# An antibody Fv against an actinomycete carrier domain

The surface this Fv covers has two parts: a charged loop near the target's N terminus, and a neighbouring helical face that mixes hydrophobic and polar side chains. The target is a carrier domain-containing protein from Actinomycetes.

Target sequence: MTSGTESRTDDVQGVVLDFLRARTGAEWDAERDLFAEGGLSSLFAMELVVHLEQCFDVEIAGPDLRLDNFRTVRAMTALVDRLRAGGAGG

Starting Fv: VH: EVKLVESGGGLVQPGGSLRLSCATSGFTFSYLSMAWVRQPPGKALEWLAFINTAARGETTDYSASVKGRFTISRDNSQSILYLQMNTLRAEDSATYYCARNLQGLYTLRYWGQGTLVTVSA VL: QVLMTQTPLSLPVSLGDQASISCRSSQSLVDSNGNTFLEWYLQKPGQSPKLLIYKASIRASGVPDRFSGSGSGTDFTLKISRVEAEDLGVYYCFQSFHVPSTFGGGTKLEIK

Predicted structure:
Amino acid sequence: MTSGTESRTDDVQGVVLDFLRARTGAEWDAERDLFAEGGLSSLFAMELVVHLEQCFDVEIAGPDLRLDNFRTVRAMTALVDRLRAGGAGG
Amino acid sequence: EVKLVESGGGLVQPGGSLRLSCATSGFTFSYLSMAWVRQPPGKALEWLAFINTAARGETTDYSASVKGRFTISRDNSQSILYLQMNTLRAEDSATYYCARNLQGLYTLRYWGQGTLVTVSA
Amino acid sequence: QVLMTQTPLSLPVSLGDQASISCRSSQSLVDSNGNTFLEWYLQKPGQSPKLLIYKASIRASGVPDRFSGSGSGTDFTLKISRVEAEDLGVYYCFQSFHVPSTFGGGTKLEIK
């Protein structure tokens, strides 16, 4: 029996996967390369930047605007986590 | 620009019902979870209800004070959040705010201006 | 239900002072991954609340760096390094880990 207290978690990876499934109609996992041959266009990467900034309240600019940061869901999750930590430190 | 606008508040008798609406714009509504929060005049904020995204089955949570009387719902095609309030009591008199969560969290990142509900005997 | 206790209830300050507001939760707000679900909101007179801090210490975008959050487990602090007139209002802590989510009772920041 689970505890009588329902608790929550921070699920950046899960919600990025939700977005990709909704936007593309395809199955994704944390490691699949979005931009490999037969994958999504590199123009989609700009849509990802806007989505991540707006939905996670982060700013992605300068050296963080690299395709490698958006190539997999794991990479995007790590980017969001890092950018949030930078906000905490000022 | 993210914008949330509540409407549907007003004067209602005890035992009555009201439906609040929250019109949203500036984001893709179906990707974001939403909440309702109220504030009685001169008192603290009270979280009331949460509704999840379509991808997460639009599951809901309620505070004990409103569970069974209030229903949060969403119309993703119109980008509108609702709060159906039944069996209203004097202590439900408050300004009601809708709020949009940050994705993946339950943080109340954006708030509407509020709509006033007065339950008067 | 998780009780959130804020102190002080009222905090009179002079402009330029540091201000410190405490929040204590009746249960831990930390998940199994170490995330802390504690937030701070400011409600200025006549306005809707605005997010200041989430995950105990992360400033929301647009929030000045004179605001900082700290704490662990059940004890949390919001600091304002140099109070400005626009900082007046009521500060609420909020936990979003346990259902139902709960606010603290508020701390009114006012100029002496």

Numbering is sequential along each chain and follows no antibody scheme. Binder residues are marked VH or VL, and unmarked residues belong to the target. Every structure and every shift in binding here comes from computation, not measurement. Each trial mutates the working design, the best one so far, and is compared with it.

## The N-terminal loop and the start of its helix

Once VH R56T is in CDR-H2, predicted affinity is far lower. The arginine forms salt bridges with both D11 and D18. Threonine is short and neutral, so it probably cannot replace either, although the variant's placement is too uncertain to show new contacts. The starting Fv remains the working design.

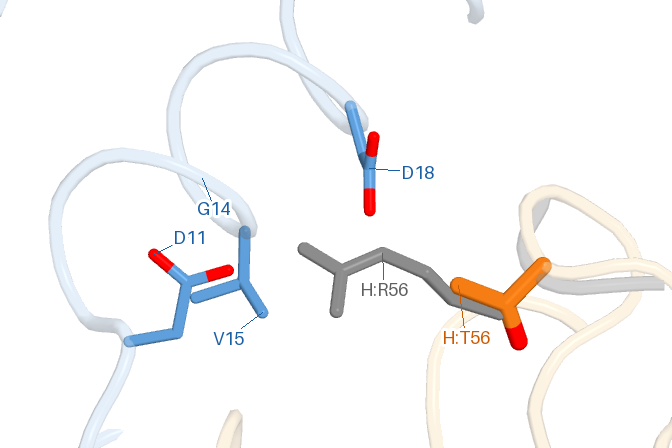
VH R56T, laid onto the earlier design's pose near D11 and D18, with the old side chain gray, the new one orange and target residues blue. In every panel, a dashed line is a polar contact in that particular model; only those that persist from model to model count as bonds in the text.

With VL F97E in CDR-L3, the modelled hold on the target loosens sharply. The phenylalanine rests against S7 and R8, and its backbone hydrogen-bonds to that of R8. Glutamate might seem a natural partner for R8, but no reliable binding geometry emerges, suggesting that charge cannot stand in for the ring's packing. The mutation is dropped.

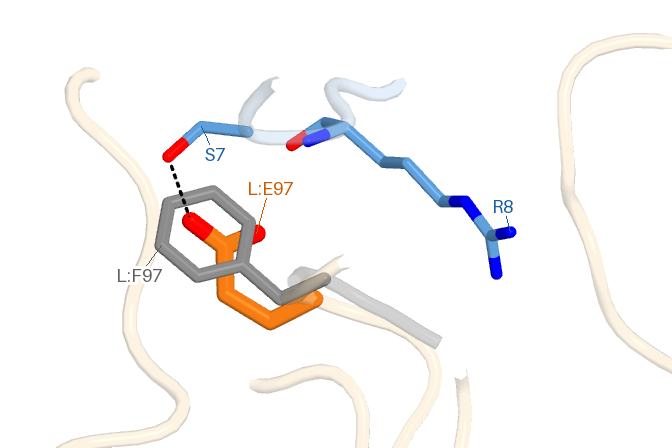
VL F97E beside target S7 and R8.

The complex bearing VL N35F in CDR-L1 is predicted to be much looser than that of the working design. The asparagine only grazes D10, and the variant has no trustworthy pose. A bulky nonpolar ring may be hard to fit beside that carboxylate, but so light a contact does not explain the size of the loss. Asparagine stays.

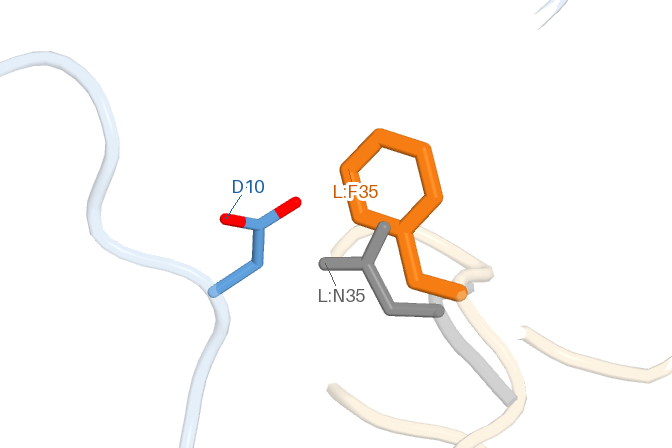
VL N35F beside target D10.

Once CDR-H3 carries VH Y106F, affinity is expected to fall steeply. The tyrosine lies against R8, and the mutation removes only its hydroxyl, yet the Fv can no longer be placed with confidence. The hydroxyl may suit these polar surroundings, though no specific hydrogen bond accounts for the effect. Tyrosine is retained.

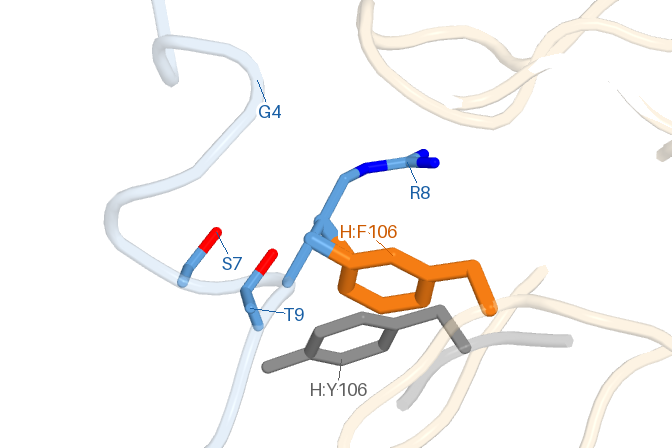
VH Y106F with target S7, R8 and T9.

## The light chain at D57

With VL S61D in CDR-L2, the predicted grip weakens. The serine hydrogen-bonds to D57 through both its side chain and its backbone. The new contacts are uncertain, but aspartate would set one negative charge beside another, a plausible reason for the loss. The working design is unchanged.

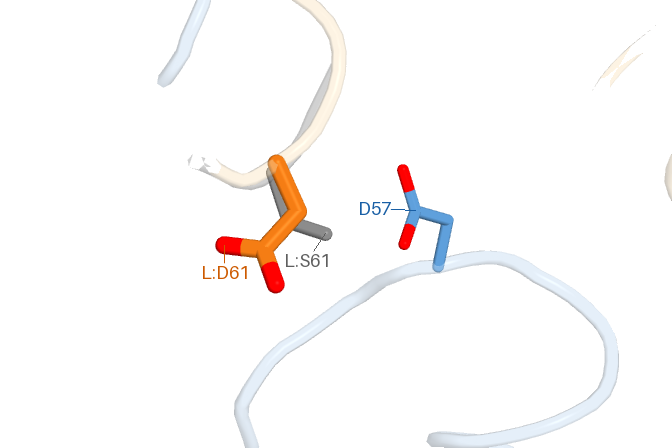
VL S61D beside target D57.

The complex bearing VL A60H, one position earlier in CDR-L2, is modelled as tighter. Alanine hardly reaches D57, whereas the longer, polar histidine hydrogen-bonds to it. Elsewhere, the backbone of VH T28 gains a hydrogen bond to Q54 and VH Y31 meets H51, while VH Q103 loses its hydrogen bond to H51 and its packing against F56. The new bond to D57 probably helps, though these shifts may also contribute. The mutation joins the working design.

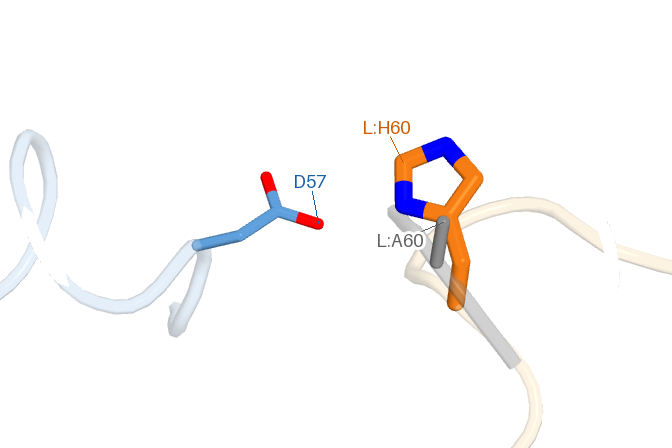
VL A60H beside target D57.

## The heavy chain across the loop and helical face

Once VH Y106I is in CDR-H3, computed affinity is far lower, and the mutation is set aside. No dependable pose shows what replaces the tyrosine's contact with R8. Since phenylalanine also fares badly, neither hydrophobic bulk nor a ring alone seems sufficient here.

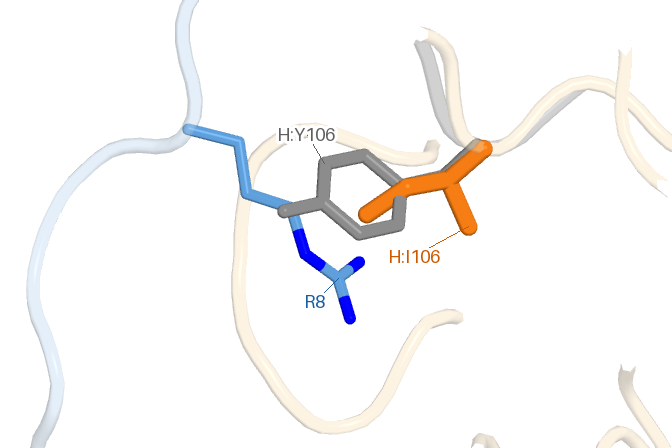
VH Y106I, laid onto the earlier design's pose beside target R8.

With VH Y31F in CDR-H1, VH T107V in CDR-H3 and VL A56V in CDR-L2 together, the predicted hold tightens. At VH 31, phenylalanine keeps the tyrosine's contacts with F19 and H51 and adds A22, so a less polar ring may suit this largely hydrophobic patch. The other two positions make no consistent contact with the target before or after. The trial cannot separate their contributions, and all three mutations are carried forward.

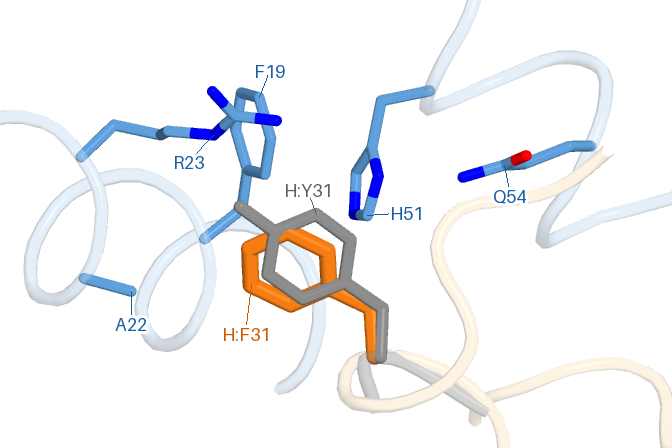
VH Y31F with target F19, A22 and H51.

The complex bearing VH L105I in CDR-H3 is expected to be much looser. Both isomers sit against D10, so the contacts do not explain the difference. Isoleucine branches closer to the backbone and might strain the loop next to VH G104, whose backbone bonds to that of D11. Leucine stays.

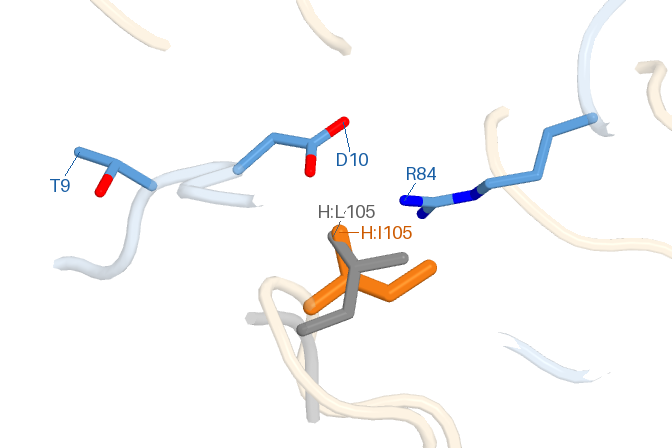
VH L105I with target T9, D10 and R84.

Once VH R100L enters CDR-H3, predicted affinity drops a long way. The arginine donates a hydrogen bond to the backbone of Q54, which a leucine side chain cannot do. Losing that anchor is a likely cause, although the variant's binding mode is unresolved. The working design keeps arginine.

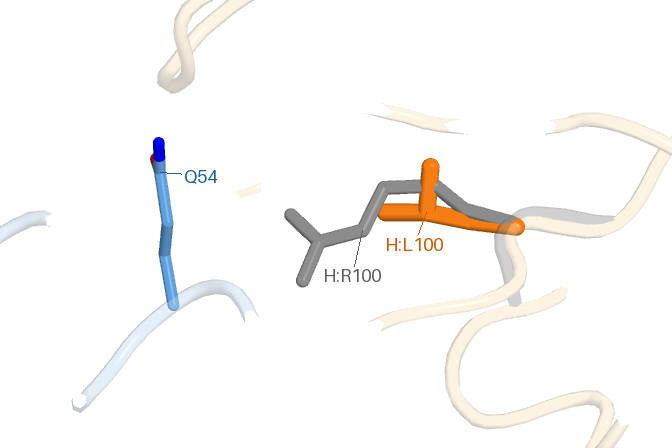
VH R100L, laid onto the earlier design's pose beside target Q54.

With VH L32M in CDR-H1, the modelled grip strengthens. Leucine touches C55, while methionine lies against both C55 and Q54. Its longer, unbranched side chain probably follows the end of this helix more closely. The mutation is carried forward.

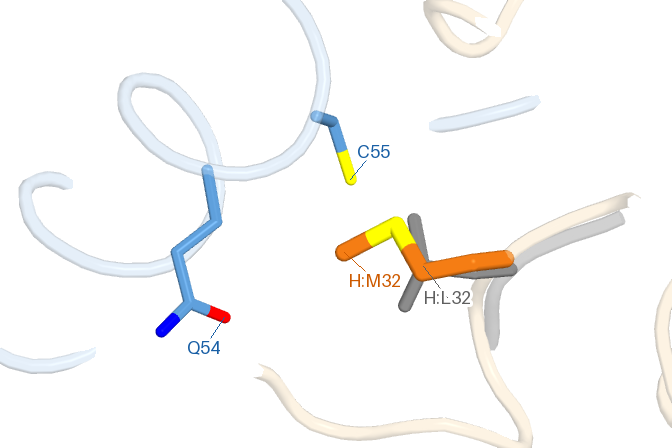
VH L32M with target Q54 and C55.

## Polar flanks and neighbouring packing sites

The complex bearing VL H98K in CDR-L3 is predicted to be about as tight as that of the working design. Histidine only brushes S7 and R8, whereas lysine reaches T5 and hydrogen-bonds to S7. VL Y54 also gains contact with R84, but VL V99 loses its packing against R8. These changes may offset each other, and the mutation is not adopted.

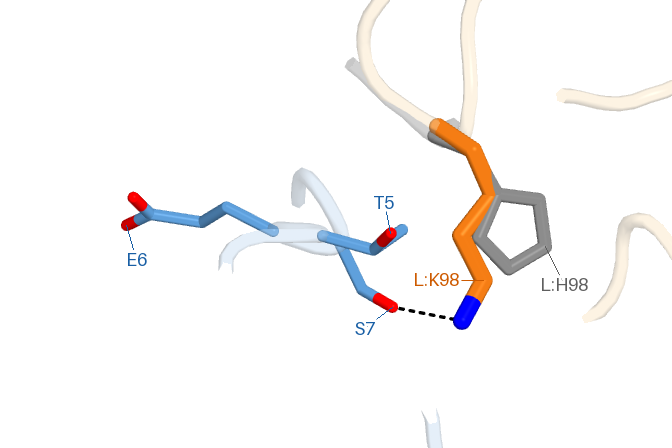
VL H98K with target T5, E6 and S7.

Once VH Y110S is in CDR-H3, expected affinity is much lower. Tyrosine only skims D57, and serine makes no lasting contact. Nearby, VH R109 loses its salt bridge to D57 and takes over the Q54 backbone hydrogen bond from VH R100, while the VL S61 backbone gains a bond to D57. The ring may therefore act indirectly, holding the arginines in position. It stays in the working design.

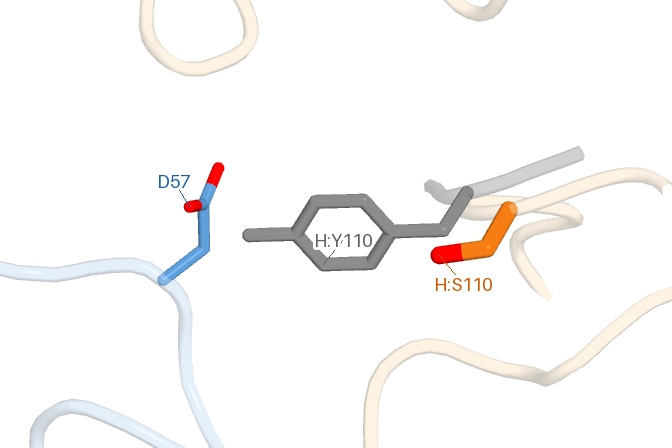
VH Y110S near target D57.

With VH R56H in CDR-H2, the computed hold loosens. Histidine offers a hydrogen bond to D18 in place of salt bridges to D11 and D18. That remaining bond may be why the loss is smaller than with threonine, but both results point to a need for arginine's reach and charge. Arginine is retained.

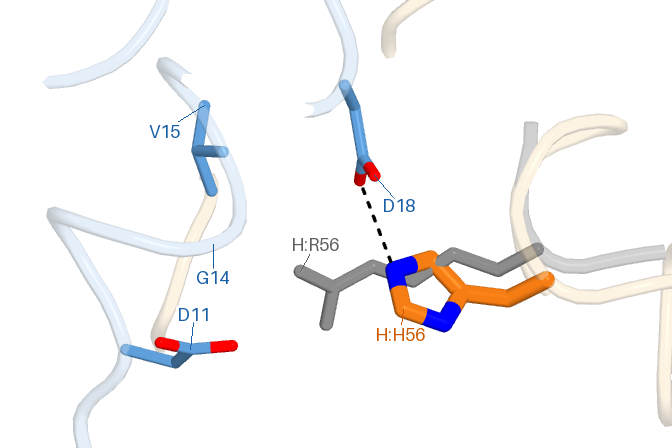
VH R56H with target D11 and D18.

The complex bearing VH F31I, VH L102W and VL F97L, in CDR-H1, CDR-H3 and CDR-L3 respectively, is modelled as far looser. VH I31 keeps H51 and gains C55 but gives up F19 and A22. VH W102 retains the leucine's packing against F56 and D57, reaches R84, and hydrogen-bonds to D57 and the F56 backbone. VL L97 preserves the contacts with S7 and R8.

Around them, VH M32 leaves Q54, VH R100 trades its Q54 bond for a salt bridge with D57, and VH Q103 loses its backbone bond to C55. The added contacts apparently fail to make up for a disturbed fit along the helical face. No single mutation can be blamed, and none is kept.

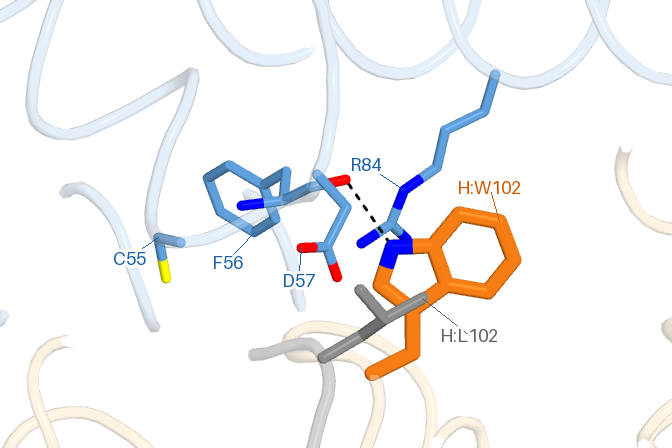
VH L102W with target C55, F56, D57 and R84.

## The whole interface

The best design carries VH Y31F, VH L32M, VH T107V, VL A56V and VL A60H, and is predicted to bind far better than the starting Fv.

Final Fv: VH: EVKLVESGGGLVQPGGSLRLSCATSGFTFSFMSMAWVRQPPGKALEWLAFINTAARGETTDYSASVKGRFTISRDNSQSILYLQMNTLRAEDSATYYCARNLQGLYVLRYWGQGTLVTVSA VL: QVLMTQTPLSLPVSLGDQASISCRSSQSLVDSNGNTFLEWYLQKPGQSPKLLIYKVSIRHSGVPDRFSGSGSGTDFTLKISRVEAEDLGVYYCFQSFHVPSTFGGGTKLEIK

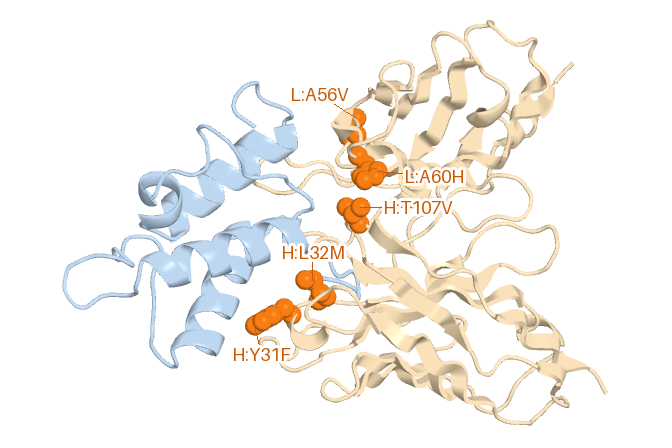
The final complex, with the target pale blue, the binder pale orange and the side chains that differ from the start as orange spheres.

The predictions favor meeting this target's aspartates with positive charges or hydrogen-bond donors: VH R56 at D11 and D18, and VH R109 and VL H60 at D57. On the helical face they favor pliable VH M32 against Q54 and C55, with VH R100 bonding to the Q54 backbone. An aromatic ring at VH 31 appears to suit F19, A22 and H51, though it is only tested alongside other mutations. Along the N-terminal loop they favor the packing of VL F97, VH L105 and VH Y106.

They argue against acidic side chains at VL 61 and VL 97, a bulky ring at VL 35, and shrinking the supporting VH Y110. Even conservative swaps at VH 105 and VH 106 are predicted to be costly, and extra contacts are no sure gain when they displace existing ones.